# Mutating a minibinder against a Sphingobium sigma-70 region 4 protein

The target is a protein from Sphingobium that contains an RNA polymerase sigma-70 region 4 domain. The sequence used here may be just one domain of it.

Target sequence: MTDRPRMDPWRQLAARFRHGDITPIELRRVARAVDALPDDLHHIFCQCRFEGLSFAEIGEGLDISAEEARRKVAGIIALISHDTERQARAEARWRRLLSFWRWP

The binder is a helical miniprotein of 76 residues.

Starting binder: SYKEIVDELMKNNGNLSREDAIEALAYGLILKKAARENGLKTFEEAQEYVTDKYAKNPDEFKKLLAKVAKEVFKEL

Structure prediction before any mutation:
Amino acid sequence: MTDRPRMDPWRQLAARFRHGDITPIELRRVARAVDALPDDLHHIFCQCRFEGLSFAEIGEGLDISAEEARRKVAGIIALISHDTERQARAEARWRRLLSFWRWP
Amino acid sequence: SYKEIVDELMKNNGNLSREDAIEALAYGLILKKAARENGLKTFEEAQEYVTDKYAKNPDEFKKLLAKVAKEVFKEL
């Protein structure tokens, strides 16, 4: 059974940005969602994303199986995705409501 | 005037309560203040600045929004 993390969300995101598939604003929403994670989940995300630990290695540090670590990482990715969608909806709603205001 | 803006918000958004319109005005005032203080030129720049400033402290933003909304309400 493979213990390695599934495709890294940041690698997916970076590829989309490089190909023009993601805007700087979308990228910043992801960064904010990651920064808003509870400390323990943030740590696990960084182990996966930046340190390149396999699910087995992440699980060992948490005293859980590689499969449980995989599901935990999948849950973190889902939280990030949900929060970025929430940010986009909220930002769009404010812009729409206030579209009549002249700026600056 | 704040009343005119609240009335316009409700006119353009038929399901928007007066309380929600006041909150939207308060949000806009927060963004305009940030834009003036930091030399920002667009709604998107101001929104991004304020969103980033409070990203790790969302409850502090909720408190600020409520405070400004109360100030708006007093001036209606």
């Amino acid at each position: 059974m493979t213990d390695r993390p599934r495709m890294d969300p940041w690698r997916q995101l970076a590829a989309r940005f490089r190909h023009g598939d993601i805007t700087p604003i979308e990228l910043r929403r992801v960064a904010r969602a990651v920064d808003a994670l509870p400390d323990d989940l943030h740590h696990i995300f960084c182990q996966c994303r930046f340190e390149g630990l396999s699910f087995a290695e992440i699980g060992e540090g948490l005293d859980i199986s590689a499969e449980e670590a995989r599901r935990k990482v999948a849950g973190i990715i889902a939280l990030i995705s949900h929060d970025t969608e929430r940010q986009a909806r909220a930002e769009a709603r404010w812009r729409r409501l206030l579209s009549f205001w002249r700026w600056p | 005037s704040y009343k005119e803006i609240v009335d316009e918000l409700m006119k353009n958004n038929g399901n928007l309560s007066r309380e929600d319109a006041i909150e939207a005005l308060a949000y806009g005032l927060i963004l305009k203040k940030a834009a003036r203080e930091n030399g920002l030129k667009t709604f998107e720049e101001a929104q991004e600045y304020v969103t980033d400033k409070y990203a790790k402290n969302p409850d502090e933003f909720k408190k600020l929004l409520a405070k400004v909304a109360k100030e708006v309400f007093k001036e209606l």

The site has two parts. The target's C-terminal helix and tail offer large hydrophobic side chains: Trp94, Leu97, Leu98, Phe100, Trp101 and Trp103. Nearby lies a charged patch made of its Arg28, Arg32 and Asp35.

Every structure and every verdict on binding here comes from computational prediction, not measurement. Each mutant is built on the running best, initially the starting binder, and compared with it. All mutations are in the binder.

## Isoleucine 5 to arginine, leucine 16 to tyrosine

Ile5 rests against target Phe100 and Trp101, while Leu16 grazes target Arg93 and Leu97. The pair is predicted to impair binding severely, and no reliable complex emerges. A charge against aromatic rings or extra bulk at position 16 could be responsible.

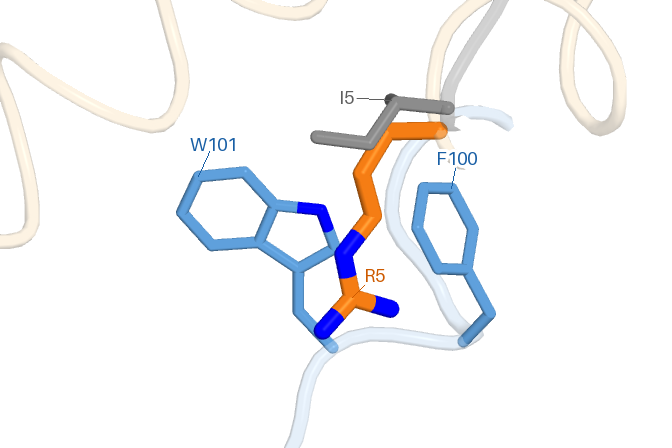
Isoleucine 5 to arginine by target Phe100 and Trp101, with old side chains gray, new ones orange and target residues blue. Only one of the repeated predictions is pictured each time, with dashes for its possible hydrogen bonds; the text counts only contacts that most of the models share.

## Lysine 32 to glycine

Lys32 lies against target Trp101 and Trp103 and hydrogen-bonds to the backbone of target Arg102 and Pro104. This mutant is less likely to bind, by the model. Glycine only brushes Trp103, so the loss probably reflects lysine's two jobs: its carbon chain covers the rings while its amine holds the tail.

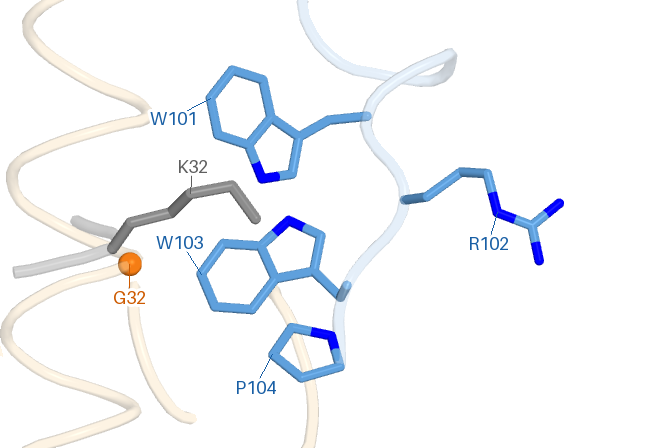
Lysine 32 to glycine beside target Trp101, Arg102, Trp103 and Pro104.

## Isoleucine 5 to leucine, glutamate 8 to aspartate

Both original residues touch target Phe100, and Ile5 also meets Trp101. The mutations are predicted to be tolerated, with no real gain, and are not kept. The same contacts survive, presumably because each swap preserves the side chain's chemistry.

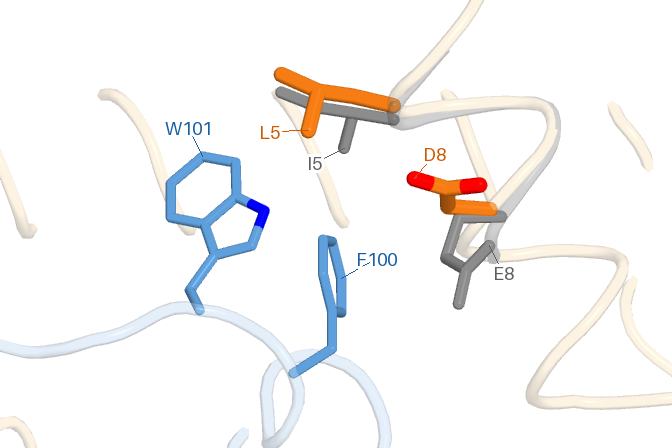
Isoleucine 5 to leucine and glutamate 8 to aspartate by target Phe100 and Trp101.

## Asparagine 12 to arginine, aspartate 52 to glutamate

Asn12 has no steady partner, whereas Asp52 forms salt bridges with target Arg28 and Arg32. Together the mutations are predicted to improve binding, and this mutant becomes the running best. Arg12 reaches target Phe100, and Glu52 lies against both target arginines while retaining the bridge to Arg32. Longer reach may help at either position.

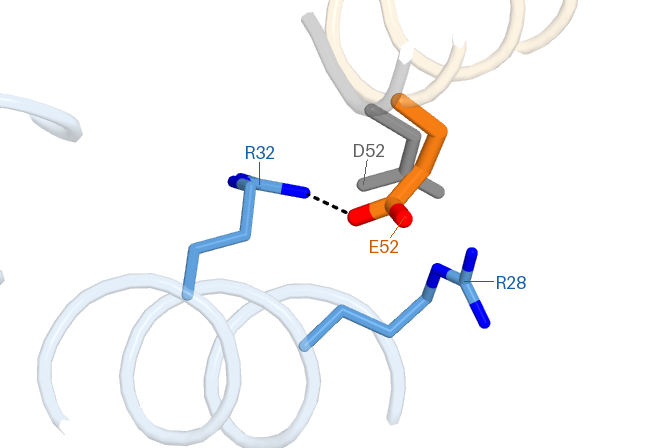
Aspartate 52 to glutamate with target Arg28 and Arg32.

## Phenylalanine 43 to methionine, glutamate 52 to alanine

Phe43 nestles among target Trp94, Arg95, Leu98 and Trp103, and Glu52 pairs with target Arg32. The model predicts a damaging effect. Met43 misses Trp94 and Ala52 touches only target Arg28, while the binder's Glu44 and Glu48 each lose a salt bridge. Both lost packing and lost charge pairing may contribute.

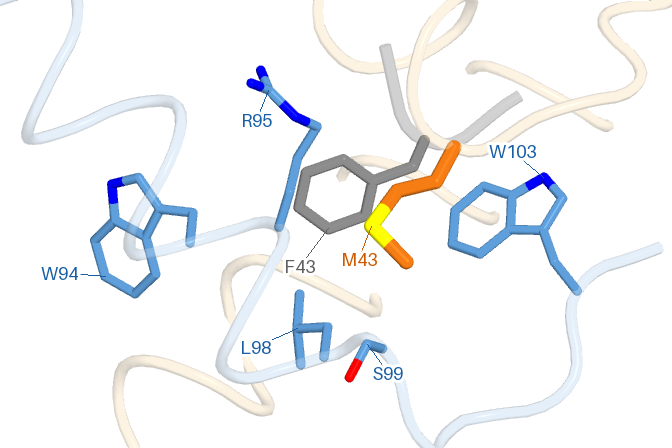
Phenylalanine 43 to methionine among target Trp94, Arg95, Leu98, Ser99 and Trp103.

## Phenylalanine 43 to leucine

Here Phe43, in its tryptophan-lined pocket, changes alone. Leucine is predicted to impair binding. Like methionine, it keeps target Arg95, Leu98 and Trp103 but loses Trp94, suggesting that it takes a ring to span the pocket.

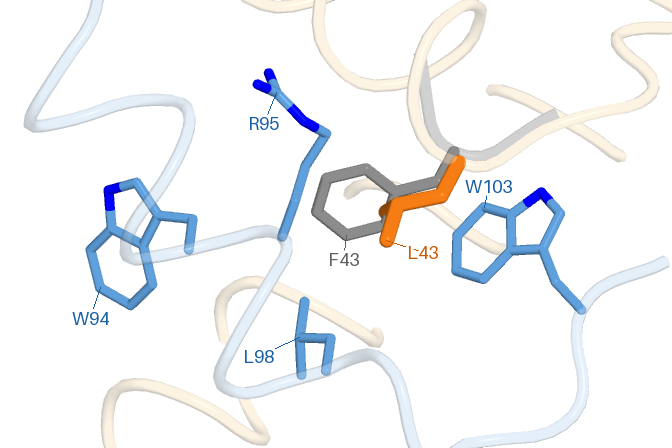
Phenylalanine 43 to leucine among target Trp94, Arg95, Leu98 and Trp103.

## Leucine 16 to phenylalanine, alanine 55 to valine

These loop residues touch target Leu97 and Arg32, respectively. By the model, the mutant is far less likely to bind, and it has no dependable placement. Both mutants with a ring at position 16 fare badly, which hints at crowding, although each carries a second mutation.

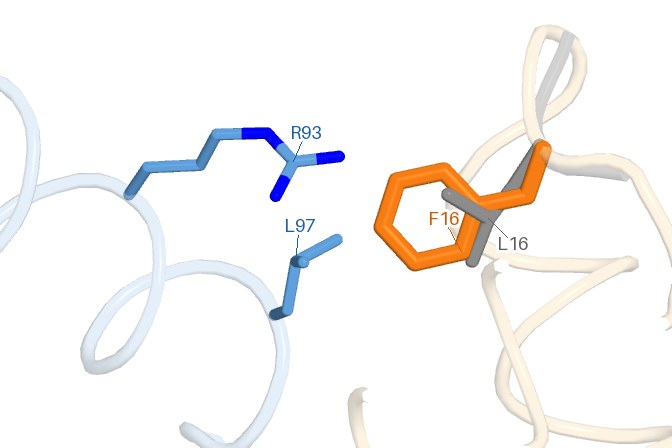
Leucine 16 to phenylalanine, overlaid on the earlier pose, near target Arg93 and Leu97.

## Glutamate 23 to phenylalanine, tyrosine 27 to tryptophan

Glu23 and Tyr27 both lean on target Trp94, and Tyr27 also meets Leu98. The combination is predicted to be highly damaging, leaving no trustworthy complex. There may be too little room around Trp94 for the larger side chains.

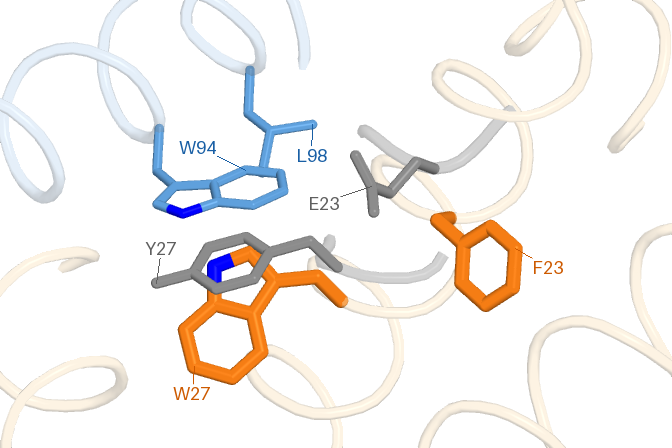
Glutamate 23 to phenylalanine and tyrosine 27 to tryptophan by target Trp94 and Leu98.

## Glutamate 23 to aspartate, glutamine 47 to lysine

Glu23 borders target Trp94, while Gln47 touches target Glu91 and hydrogen-bonds to its backbone. These changes are predicted to impair binding sharply. The model cannot place the binder with confidence, so contacts offer no explanation.

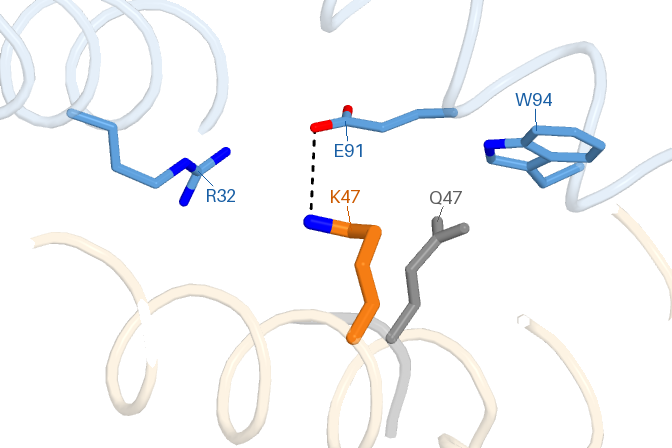
Glutamine 47 to lysine near target Arg32, Glu91 and Trp94.

## Threonine 51 to methionine, alanine 55 to methionine

Both small residues sit against target Arg32. The double mutation is predicted to be advantageous and enters the running best. Met51 shifts to target Arg28, Met55 covers target Ala31 and Arg32, and the binder's Glu48 gains target Ile25. Flexible nonpolar chains plausibly suit the arginines' carbon stems, offsetting losses elsewhere that include the Gln47 hydrogen bond.

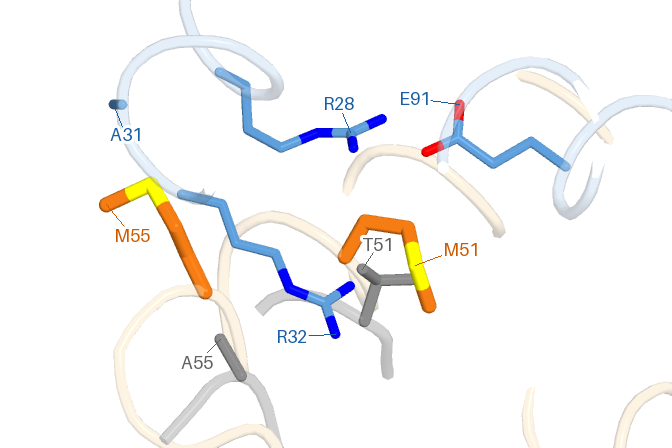
Threonine 51 and alanine 55 to methionine near target Arg28, Ala31, Arg32 and Glu91.

## Lysine 32 to leucine, phenylalanine 43 to tyrosine

Lys32 holds the target's tail, and Phe43 fills the neighboring pocket. This mutant is much less likely to bind, by the model, which finds no convincing arrangement. Leucine cannot make lysine's side-chain hydrogen bonds, and tyrosine may bury a hydroxyl. Either could be costly.

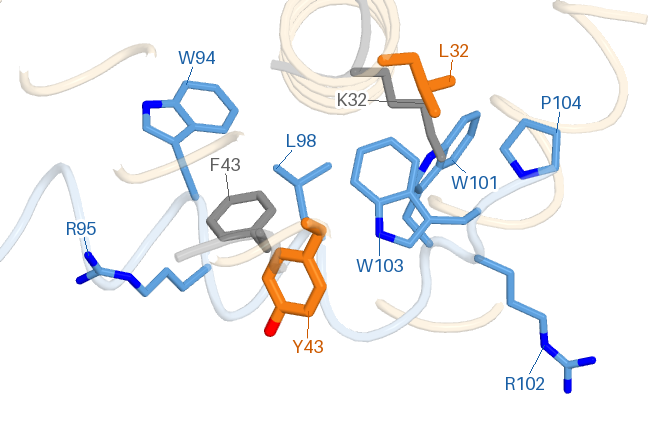
Lysine 32 to leucine and phenylalanine 43 to tyrosine by target Trp94, Arg95, Leu98 and Trp101 through Pro104.

## Isoleucine 5 to tryptophan, glutamine 47 to serine

Ile5 contacts target Phe100 and Trp101, and Gln47 rests on target Glu91. The pair is predicted to be very damaging. Trp5 retains both partners, but Ser47 has no stable contact, and the binder loses touch with target Ile25 and Ala31. Serine may be too short, or tryptophan's bulk may nudge the binder aside.

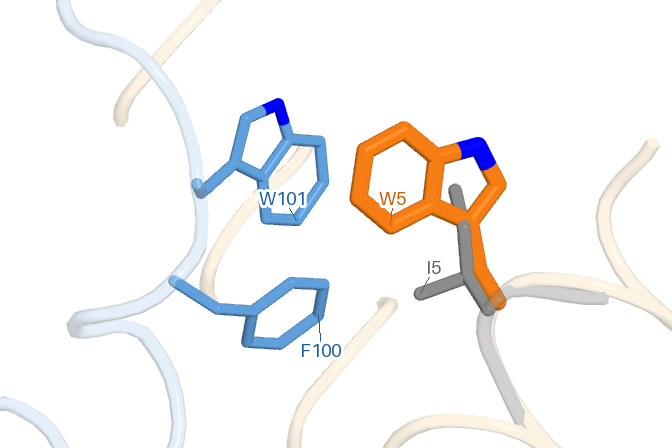
Isoleucine 5 to tryptophan by target Phe100 and Trp101, with the old binder overlaid on the new pose.

## Lysine 41 to arginine

Lys41, in a loop, only skims target Trp103 and Pro104. Arginine is predicted to leave binding essentially unchanged and is not carried forward. It remains just as peripheral, which probably explains the indifference.

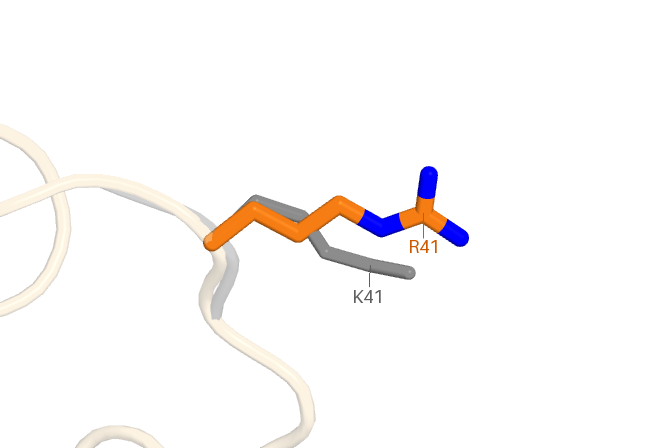
Lysine 41 to arginine, with the old binder overlaid on the new pose and no target residue near enough to draw.

## Glutamine 47 to lysine

Gln47, still against target Glu91, now changes alone. Lysine is predicted to impair binding greatly, with no credible complex, so it could account for the earlier result alongside aspartate 23. Although Glu91 is acidic, nearby target arginines may repel the added positive charge.

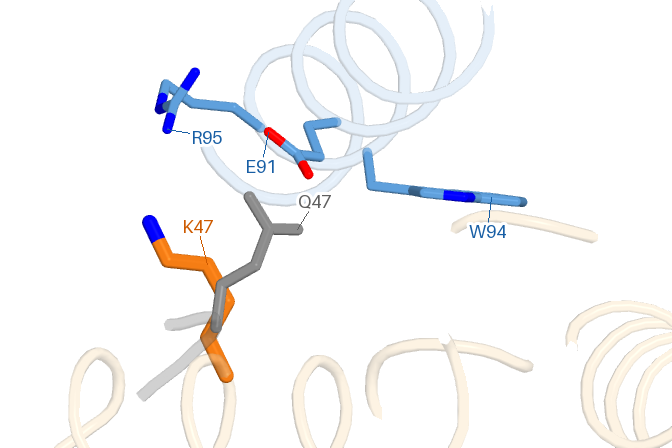
Glutamine 47 to lysine near target Glu91, Trp94 and Arg95.

## Lysine 32 to valine

Lys32 supplies both packing and hydrogen bonds to the target's tail. The model makes the valine mutant far less likely to bind. Val32 touches target Trp101, Trp103 and Pro104, but lysine's hydrogen bonds vanish and the binder's Ile5 loses Trp101. As with glycine, the missing amine probably matters, though the contacts do not clearly explain why valine costs more.

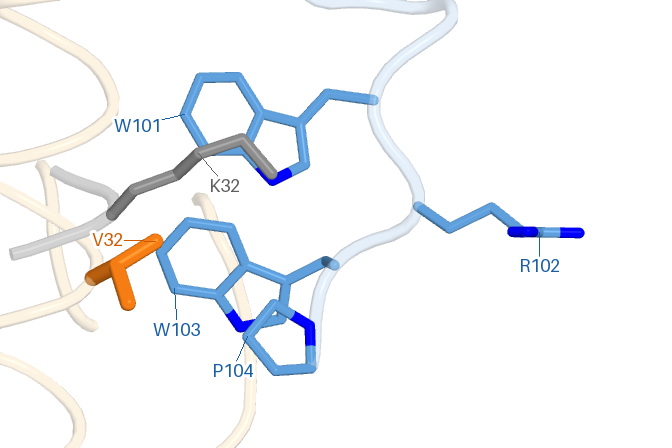
Lysine 32 to valine beside target Trp101, Arg102, Trp103 and Pro104.

## Phenylalanine 43 to glutamate

The ring of Phe43 spans target Trp94, Arg95, Leu98 and Trp103. Glutamate is predicted to be severely damaging, and the binder's position becomes uncertain. Losing the ring and burying a charge likely outweigh any attraction to Arg95.

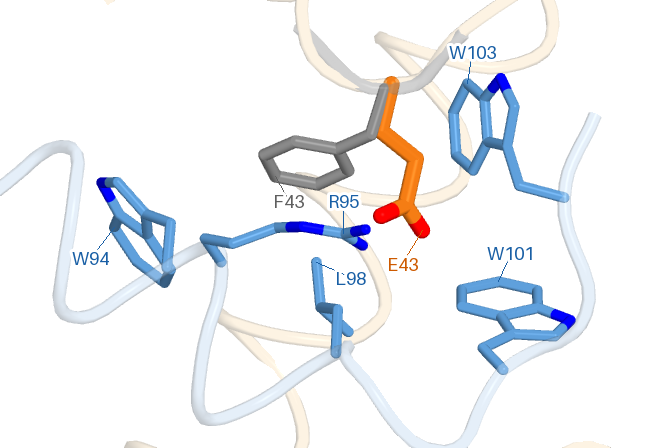
Phenylalanine 43 to glutamate, overlaid on the earlier pose, among target Trp94, Arg95, Leu98, Trp101 and Trp103.

## Lysine 56 to glutamine

Lys56 makes only glancing contact with target Asp35. Glutamine is predicted to improve binding and joins the running best. It hydrogen-bonds to Asp35 and the backbone of target Arg4 and Pro5, and lies against target Arg6. A neutral amide, able to donate and accept hydrogen bonds, probably suits this arginine-rich corner better than a positive charge.

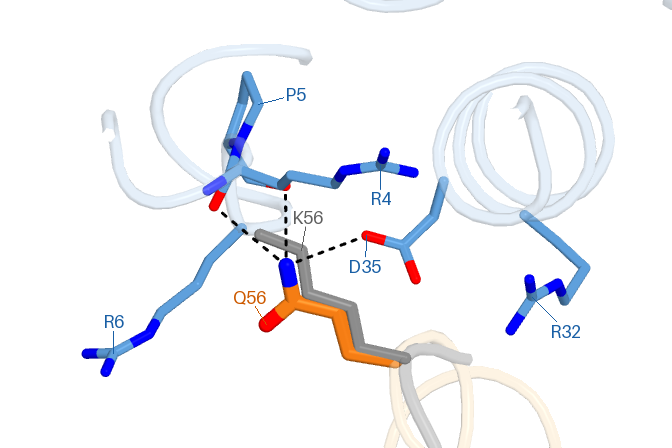
Lysine 56 to glutamine by target Arg4, Pro5, Arg6, Arg32 and Asp35, with the old binder overlaid on the new pose.

## The resulting design

The best design overall carries Arg12, Met51, Glu52, Met55 and Gln56. It is far more likely to bind than the starting binder, by the model, and its interface is predicted with confidence. Here Glu52 forms its salt bridge with target Arg11, and both Glu52 and Met55 reach target Met7.

Final binder: SYKEIVDELMKRNGNLSREDAIEALAYGLILKKAARENGLKTFEEAQEYVMEKYMQNPDEFKKLLAKVAKEVFKEL

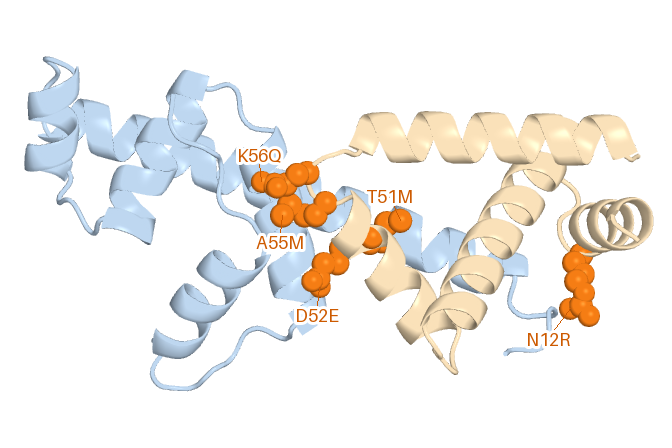
The whole final complex, with the target pale blue, the binder pale orange and the mutated side chains as orange spheres.

## What this target wants

Against the target's hydrophobic tail, the predictions favor phenylalanine at binder position 43, lysine at 32 and a medium-sized aliphatic residue at 5. Glutamine is favored at 47, beside target Glu91. Around the charged patch they favor methionines at 51 and 55 and glutamine at 56. Glutamate at 52 is favored together with arginine at 12, which meets target Phe100. The methionines, likewise, were tested only as a pair.

The predictions argue against removing the ring at 43, removing the amine at 32, or placing lysine at 47. Larger rings at 16, 23 and 27 also look risky, though that evidence comes only from double mutants.